# Editing a minibinder against a DUF4367 protein from Compostibacillus humi

Target, the DUF4367 domain-containing protein or possibly one domain of it: MDKAKEIFQDETPVNVNYEAEDFSLYVPKRFDINSADEHNVILQDGDQKYIVFYNELEDSRSKLHYNEAKTIGTLAFEAFEDEGKFGYIRIMPDEGEGYEIQVGIGGVKITTLTKKGNMEKDAEEMMNIAKSIVANS

Starting design, an 80-residue minibinder: NNEFEEFIEEFEKFYKLFEELKEKGLNEEEVKTLFPQLQYFMSQIVRLALKSDDDIDYFEAMKEIRKVYESLEKNKKELE

This is the structural model for those sequences.
């Protein structure tokens, strides 16, 4: 949680390096592009997938995904806000020993299923990816 | 027993209900009721795609979900 907040607040630019159909994003070197369409990019690091969803109807300050993410049984759910953007992180239990992490900034949300030992690293990387997303054109 | 097939069956029932309500003209209460159900389907397809070695139907399911989403947003604005 604290690492996701630090990344959200960090003013250092995150430069894009991959252009999808309607948006561009930063893809860490260790990740592969599995597949993509107009509104989605599926990233993969080994066996683990990350689904990036881009809702171009919402701007960087939108609370839409945060409001939709509210549910019972969350292990952690925290919002972040500055003058230009609204973000959040939600951690849910998954089946077995797993966890679901969702990170959002405005019209962007990224979801993965992970294990306890990877959660901090995943949250940091997902927030960096989410911060990087910009509309094409 | 296939979780994706169960998702498709449930979503098709939801889609039929949505189309019936839309044909009669969606009201504010119906829009409010349909949004959470749509969010449920979006969450389910994301989880299925994250667990699957094959993601062949994720993009098609999301396209159908987006059609409903855009219709609900349009009707929400018209009810304002």
């Amino acid at each position: 949680m604290d690492k996701a907040k630090e990344i959200f607040q960090d003013e250092t630019p995150v430069n894009v390096n991959y252009e999808a159909e309607d948006f561009s994003l930063y893809v860490p070197k260790r990740f592969d592009i599995n597949s993509a369409d107009e509104h989605n990019v599926i990233l993969q690091d080994g066996d683990q997938k990350y689904i990036v969803f881009y809702n171009e109807l919402e701007d960087s300050r939108s609370k839409l995904h945060y409001n939709e993410a509210k549910t019972i049984g969350t292990l952690a759910f925290e919002a972040f806000e500055d003058e230009g953007k609204f973000g959040y992180i939600r951690i849910m239990p998954d089946e077995g020993e797993g966890y679901e992490i969702q990170v959002g900034i405005g019209g962007v949300k990224i979801t993965t299923l992970t294990k306890k030992g990877n959660m901090e690293k995943d949250a940091e990387e997902m927030m960096n990816i989410a911060k990087s997303i910009v509309a094409n054109s | 027993n296939n979780e994706f097939e169960e998702f498709i069956e449930e979503f098709e029932k939801f889609y039929k209900l949505f189309e019936e309500l839309k044909e009669k003209g969606l009201n504010e209460e119906e829009v409010k009721t349909l949004f959470p159900q749509l969010q449920y389907f979006m969450s389910q397809i994301v989880r299925l795609a994250l667990k699957s070695d094959d993601d062949i139907d994720y993009f098609e399911a999301m396209k159908e979900i987006r059609k409903v989403y855009e219709s609900l947003e349009k009707n929400k604005k018209e009810l304002e």

The site on the target centers on a set of strands carrying Ile42, Ile51, Phe53, Thr111 and Leu113. Around these lie polar and charged residues, including His39, Asn40, Lys49, Glu68, Asp94, Glu95 and Lys109, and a loop running from Asn55 to Glu58. The binder faces this surface with its second and third helices and the loop between them.

All structures and binding changes described here are computational predictions, not experimental observations. In each round a script edits the binder, and the result is compared with the baseline, the best design so far.

## Round 1: S52A

S52A is predicted to be harmless, and the starting design remains the baseline. Binder Ser52, in the loop between helices 2 and 3, hydrogen bonds to target Lys49 through the backbone. Alanine keeps that bond, so the serine hydroxyl appears dispensable.

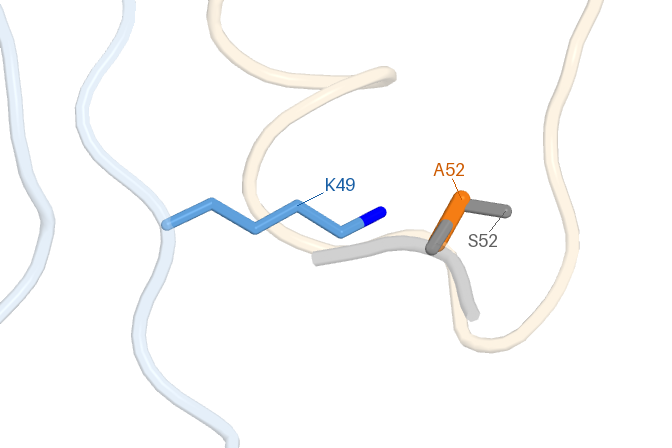
S52A beside target Lys49, with the old side chain in gray, the new one in orange and target residues in blue. Throughout, dashed lines are the polar contacts of just the one model drawn; the text follows the consensus of the predictions, so the two can differ.

## Round 2: Y58R

Y58R ranks about level with the baseline and is not kept. On helix 3, binder Tyr58 hydrogen bonds to target Asn40 and lies against Asn40 and Ile51, whereas arginine finds no lasting partner. Binder Asp55 gains a salt bridge to target Lys49, and binder Met62 shifts from target Phe53 to Asn40 and Ile42. These adjustments may make up for the missing ring.

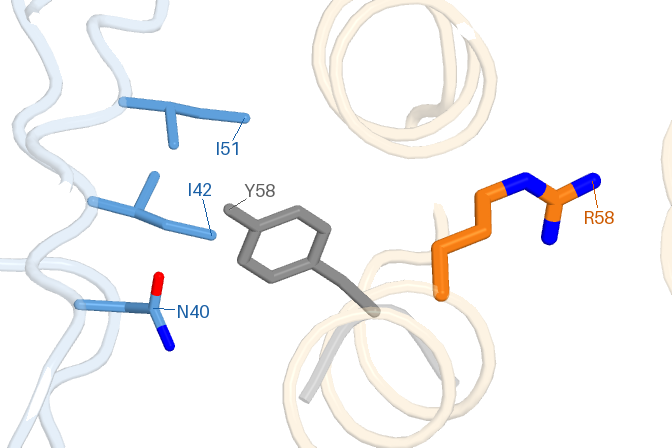
Y58R with target Asn40, Ile42 and Ile51.

## Round 3: V46G/M62L/R66I

V46G/M62L/R66I is far less likely to bind, by the model, and is discarded. In the baseline, binder Val46 on helix 2 rests on target Thr111. On helix 3, binder Met62 touches target Phe53, and binder Arg66 engages target His39 and Glu56. The variant cannot be placed reliably on the target. Glycine removes a packing side chain and tends to destabilize helices, but any of the three edits could contribute.

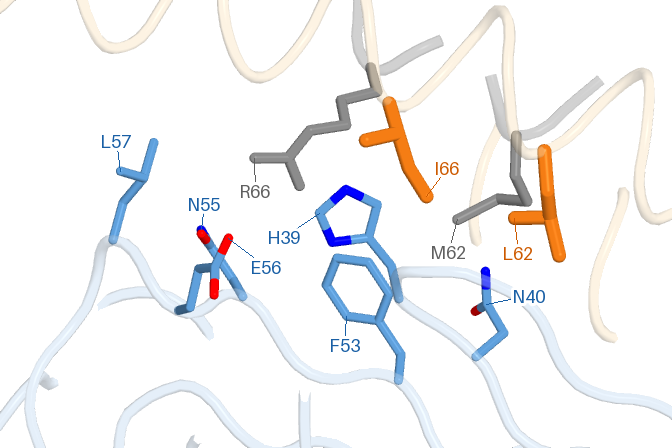
R66I and M62L near target His39, Asn40, Phe53 and Glu56.

## Round 4: L50Y

L50Y is expected to reduce affinity, so the baseline stands. Binder Leu50, toward the end of helix 2, nestles among target Lys49, Ile51, Thr111, Thr112 and Leu113. Tyrosine retains only Lys49 and Leu113, and new contacts elsewhere, such as binder Phe35 with target Leu64, do not compensate. The long, flat ring probably fits this spot less well than a branched aliphatic side chain.

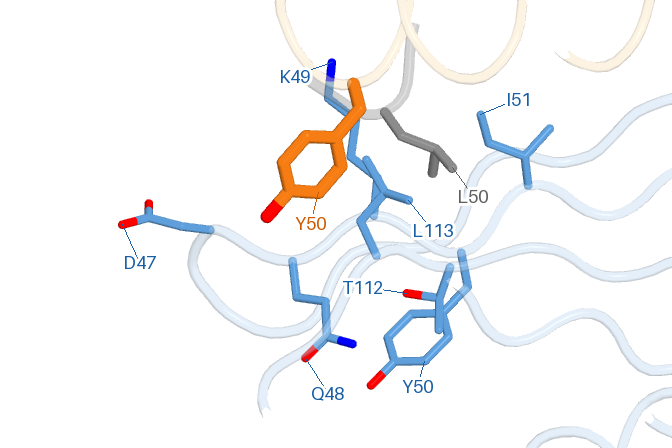
L50Y with target Lys49, Ile51, Thr112 and Leu113.

## Round 5: K63I

K63I leaves predicted affinity essentially unchanged and is not adopted. Binder Lys63 on helix 3 only grazes target Asp37 and Glu38, and isoleucine makes no persistent contact. Although the lysine lies near acidic residues, it forms no salt bridge with them, so there seems little to lose.

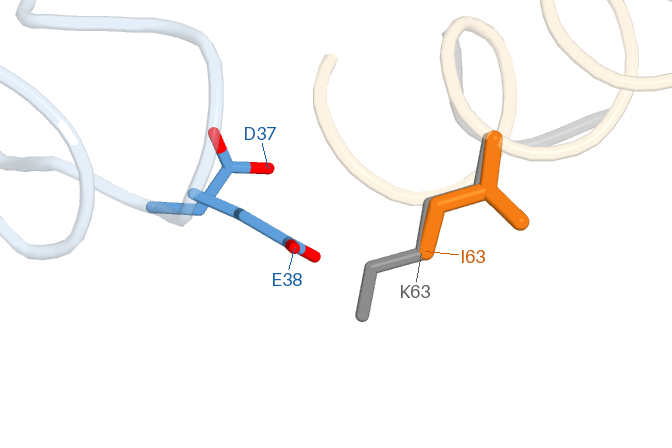
K63I near target Asp37 and Glu38.

## Round 6: K51M

With K51M, the design is neither a better nor a poorer predicted binder, and the baseline stays. Binder Lys51 ends helix 2, forming salt bridges with target Asp94 and Glu95 and leaning on Leu113. Methionine merely brushes Glu95 and Leu113. The salt bridges seem to add little, perhaps because water competes well for charges at the edge of an interface.

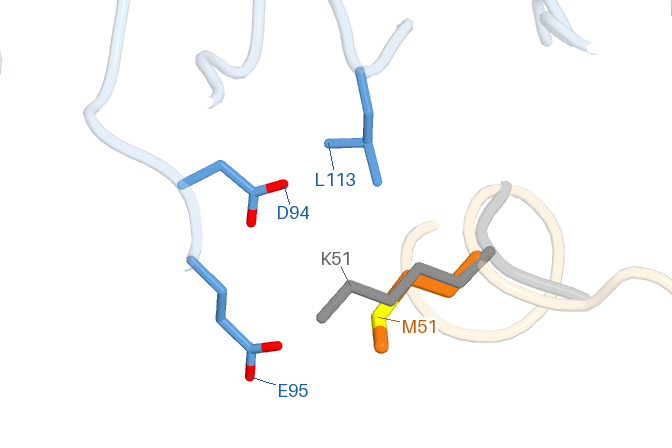
K51M with target Asp94, Glu95 and Leu113.

## Round 7: S52L

S52L ranks about the same as the baseline and is set aside. Like serine and alanine, leucine at this binder loop position keeps the backbone hydrogen bond to target Lys49. Its extra bulk finds nothing to pack against, which supports the idea that the main chain does the work here.

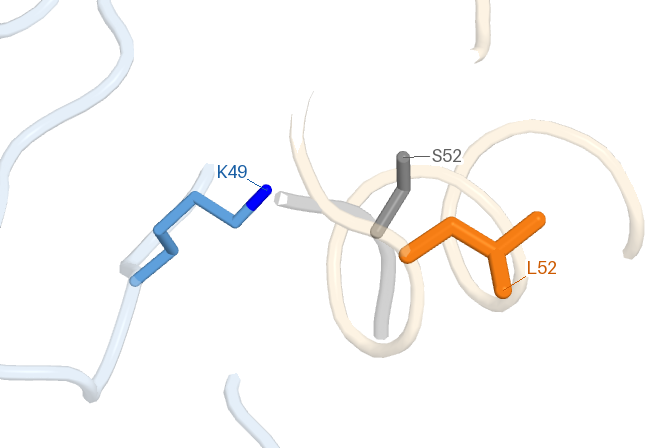
S52L beside target Lys49.

## Round 8: Q39D

Q39D is predicted to be very harmful and is rejected. Binder Gln39 on helix 2 rests against target Glu68 and hydrogen bonds to it. Aspartate loses that bond and puts a negative charge beside the glutamate. It gains a salt bridge to target Lys109, but repulsion from Glu68 plausibly outweighs this. Farther away, binder Tyr58 also loses its hold on target Asn40.

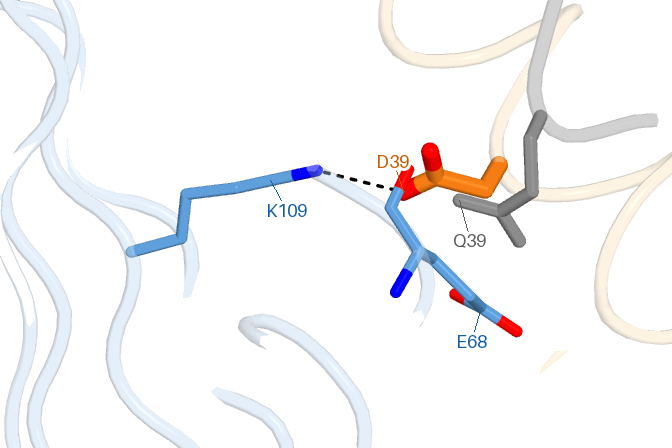
Q39D with target Glu68 and Lys109.

## Round 9: F59M

F59M is expected to have little effect on affinity and is not carried forward. Binder Phe59 on helix 3 covers target Ser35, Ala36, Asp37, Asn40 and Ile42, and methionine covers the same patch. A sizeable nonpolar side chain appears to be enough, with no need for an aromatic ring.

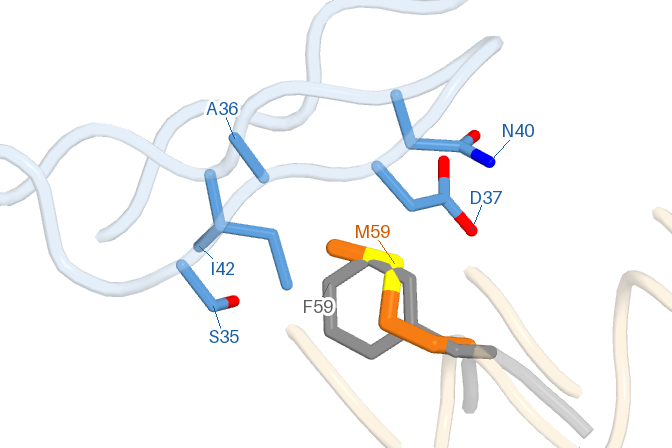
F59M against target Ser35, Ala36, Asp37, Asn40 and Ile42.

## Round 10: V46T/R47H/L50K

V46T/R47H/L50K ranks far lower, leaving the baseline in place. All three edits fall on helix 2, where binder Val46 and Leu50 supply nonpolar packing around target Thr111 and binder Arg47 pairs with target Asp94. No dependable bound structure emerges. A lysine charge against target Ile51 and Leu113 could be costly, though its effect cannot be separated from the added hydroxyl or the removed arginine.

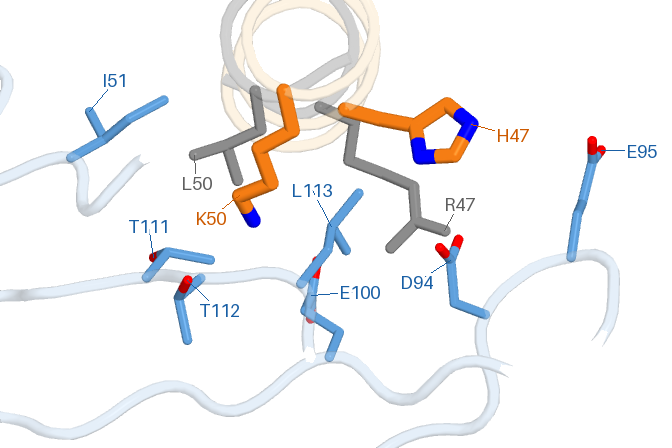
L50K and R47H near target Ile51, Asp94, Thr111 and Leu113.

## Round 11: V46A/S52T/F59D

V46A/S52T/F59D is a much poorer predicted binder and is dropped. Its position on the target is uncertain, so only the old contacts offer clues. Alanine shortens the binder side chain that meets target Thr111, and aspartate replaces the Phe59 ring with a negative charge near target Asp37. Both look more suspect than the edit in the tolerant binder loop, but none is tested alone.

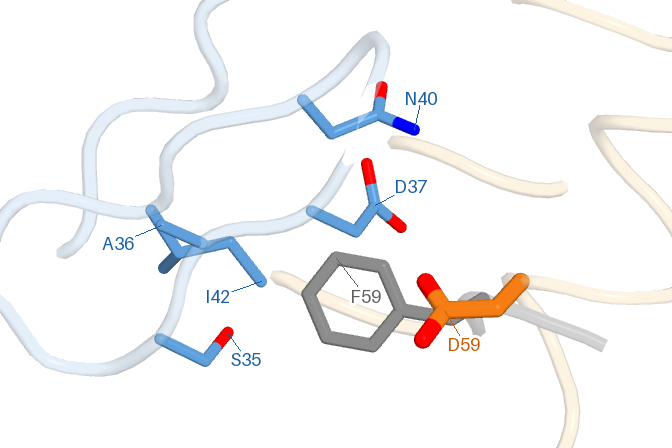
F59D with target Ser35, Ala36, Asp37, Asn40 and Ile42.

## Round 12: R66K

R66K is predicted to be harmless but no help, so arginine stays. Binder Arg66 on helix 3 lies against target His39, hydrogen bonds to it and forms a salt bridge with target Glu56. Lysine preserves the packing and the salt bridge without the hydrogen bond, suggesting that this bond matters little.

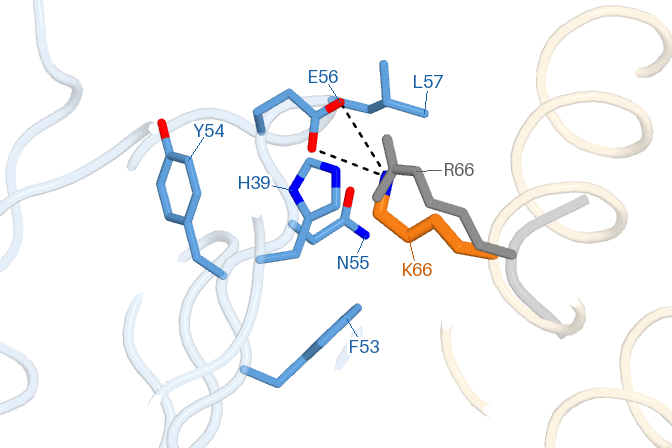
R66K near target His39, Phe53 and Glu56.

## Round 13: F59P/Y69R/E70N

F59P/Y69R/E70N is expected to reduce affinity sharply and is not kept. In the baseline's helix 3, Phe59 covers the patch around target Ala36, Tyr69 meets target Asn55, Leu57 and Leu64, and Glu70 sits near the similarly charged target Glu56. The variant yields no trustworthy binding arrangement. Proline may distort the helix, and two aromatic side chains disappear at once, but the blame cannot be divided.

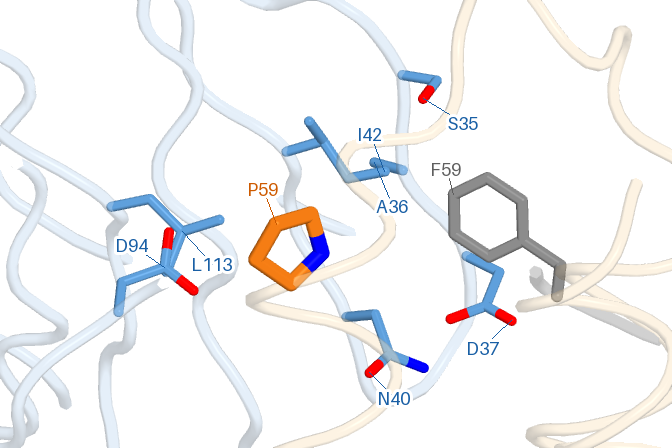
F59P, with the variant laid onto the earlier design's pose, near target Ser35, Ala36, Asp37, Asn40 and Ile42.

## Round 14: M42Q

M42Q is expected to enhance affinity and becomes the new baseline. Binder Met42 on helix 2 makes only glancing contact with target Lys109. Glutamine is similar in length, but its amide oxygen can accept a hydrogen bond from the lysine, and a bond to Lys109 does form. This probably explains the gain, although binder Arg66 also picks up a hydrogen bond to target Asn55.

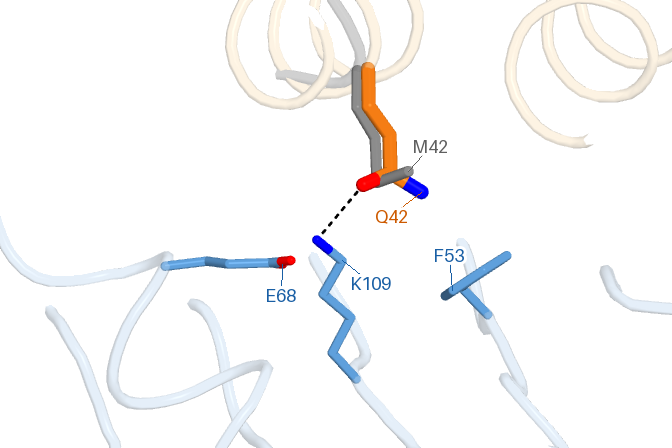
M42Q with target Phe53, Glu68 and Lys109.

## Round 15: Q39E/L50D/R66M

Q39E/L50D/R66M is much less likely to bind, by the model, so the M42Q design remains the baseline. No convincing complex is obtained. The edits put an acid where binder Gln39 meets target Glu68, put another where binder Leu50 meets target Ile51 and Leu113, and remove the charge that pairs binder Arg66 with target Glu56. The first two echo earlier setbacks at those positions, though their individual effects here are unknown.

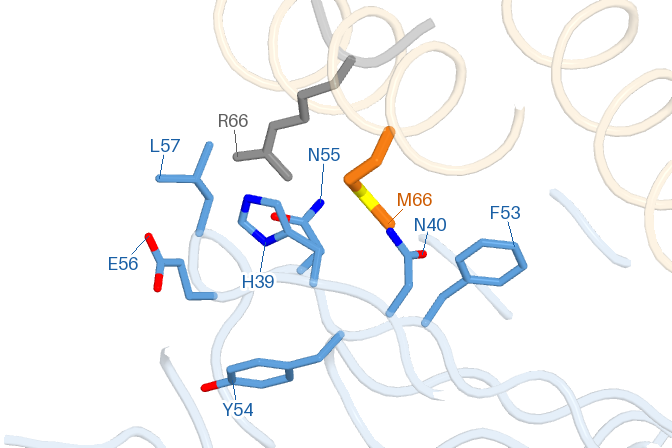
R66M near target His39, Phe53, Asn55 and Glu56.

## Round 16: R66T

R66T ranks far higher and takes over as the baseline, with M42Q retained. Binder Arg66 had reached target Asn55 and Glu56. Threonine gives up those polar contacts, stays against target His39, and adds packing on Phe53 and a hydrogen bond to Asn40.

The surroundings rearrange too. Binder Phe35 meets target Leu64, binder Gln42 meets target Phe53, and binder Ser43 hydrogen bonds to target Glu68, while binder Tyr58 lets go of target Asn40 and Ile51. A short side chain may let the helices settle more snugly than arginine or lysine allows. Isoleucine and methionine were tried here only alongside other edits, so they do not test this idea.

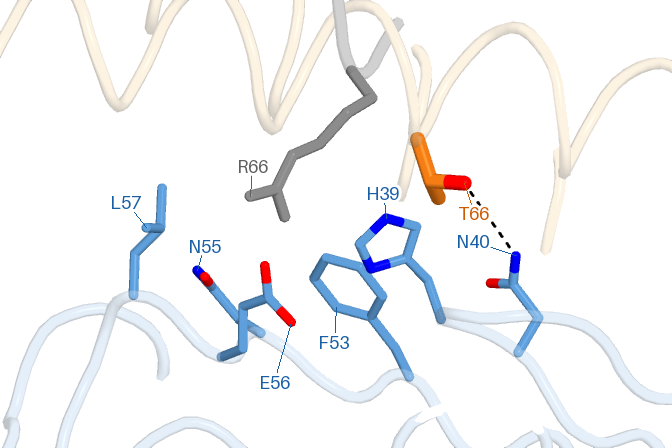
R66T with target His39, Asn40, Phe53 and Glu56.

## Round 17: S52A/D55V/E70L

S52A/D55V/E70L is a better predicted binder, and all three edits join the baseline. Binder Ala52 keeps the backbone bond to target Lys49. Early in helix 3, binder Asp55 had a hydrogen bond to target Asn34 and a salt bridge to Lys49, and valine trades these for packing on target Ile42 and Lys49. Farther along, binder Glu70 had a hydrogen bond to target His39 but sat near the negative charge of Glu56. Leucine removes that repulsion and lies against target His39 and Leu57.

Since S52A alone was neutral on an earlier baseline, the two swaps from acidic to nonpolar residues are the likelier source of the gain, in unknown shares.

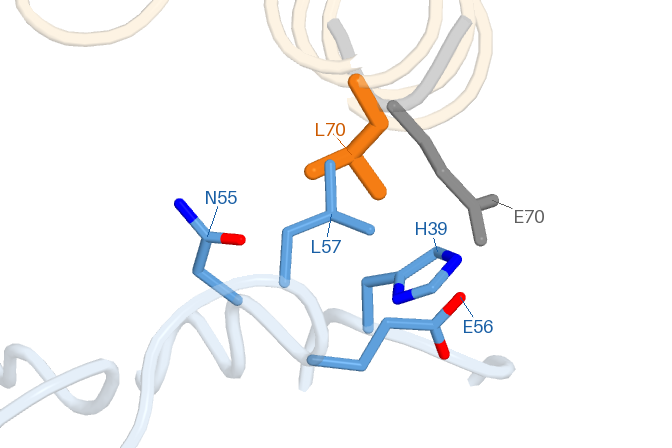
E70L with target His39, Asn55, Glu56 and Leu57.

## Round 18: L17E

L17E is about as likely to bind as the baseline, by the model, and is not adopted. Binder position 17 lies on helix 1, and neither leucine nor glutamate has a stable contact with the target. That presumably explains why such a large chemical change goes unnoticed.

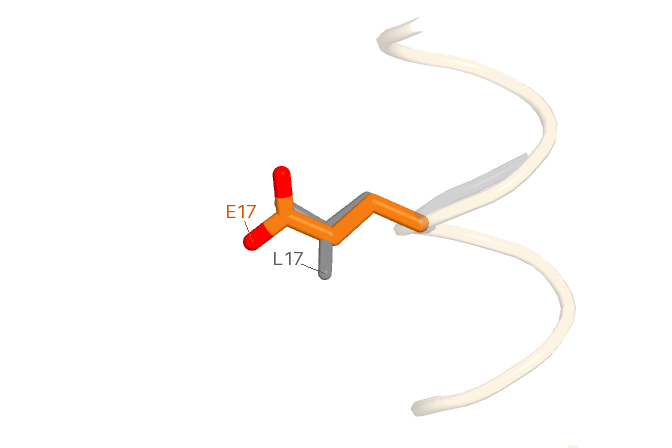
L17E, with no target residue close enough to be drawn.

## Round 19: L70A

L70A is predicted to be very harmful, so leucine stays. Binder Leu70 spans target His39 and Leu57, while alanine holds on to neither. Other packing loosens as well: binder Gln42, Val46 and Met62 lose target Phe53, Ile51 and Asn40, respectively. Alanine is also uncharged, so simply avoiding repulsion from target Glu56 seems insufficient, and leucine's bulk probably helps seat the binder.

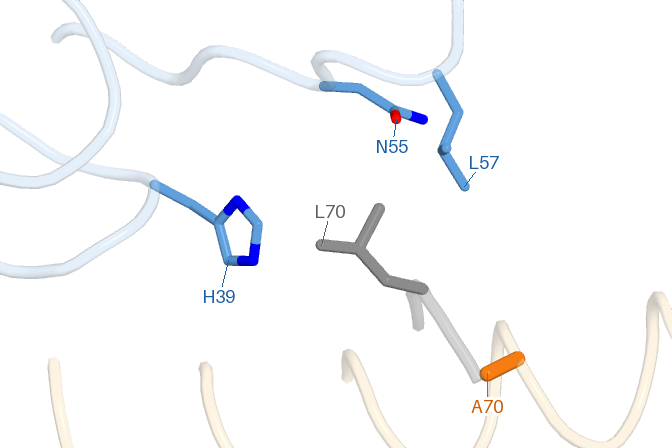
L70A near target His39, Asn55 and Leu57.

## The final design

The best design overall comes from round 17 and carries M42Q/S52A/D55V/R66T/E70L. It is a far better predicted binder than the starting design, and its interface is modelled with confidence.

Final sequence: NNEFEEFIEEFEKFYKLFEELKEKGLNEEEVKTLFPQLQYFQSQIVRLALKADDVIDYFEAMKEITKVYLSLEKNKKELE

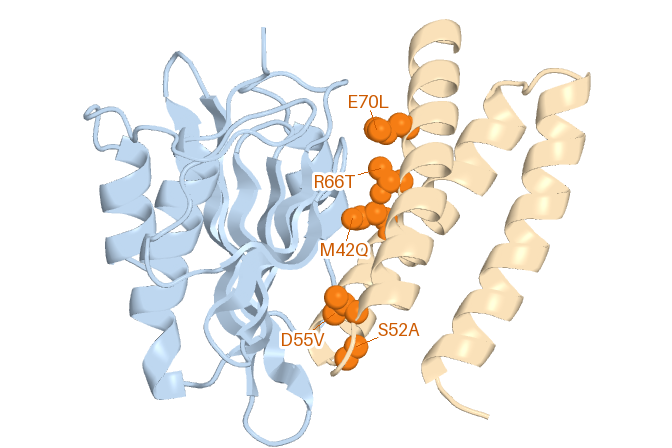
The whole final complex, with the target in pale blue, the binder in pale orange and side chains that differ from the start as orange spheres.

## What this target wants from a binder

On helix 2, the predictions favor neutral amides at binder positions 39 and 42, facing target Glu68 and Lys109. They prefer leucine to tyrosine at binder position 50, amid target Ile51, Thr111 and Leu113. Binder Val46 packs next to it, although its importance is never tested alone.

On helix 3, they favor phenylalanine or methionine at binder position 59, over the patch from target Ser35 to Ile42. Binder position 66 does best with a compact threonine beside target His39 and Asn40, and position 70 with a leucine large enough to reach target His39 and Leu57. Binder Val55 suits target Ile42, with the caveat that it arrives with other edits.

Binder positions 17, 51, 52, 58 and 63 tolerate the single edits tried, and salt bridges at the rim appear less valuable than a close fit. The predictions argue most clearly against aspartate facing target Glu68 and against shrinking binder Leu70 to alanine. On the weaker evidence of combined edits, they also discourage charges at binder positions 50 and 59, and glycine or proline within the contacting helices.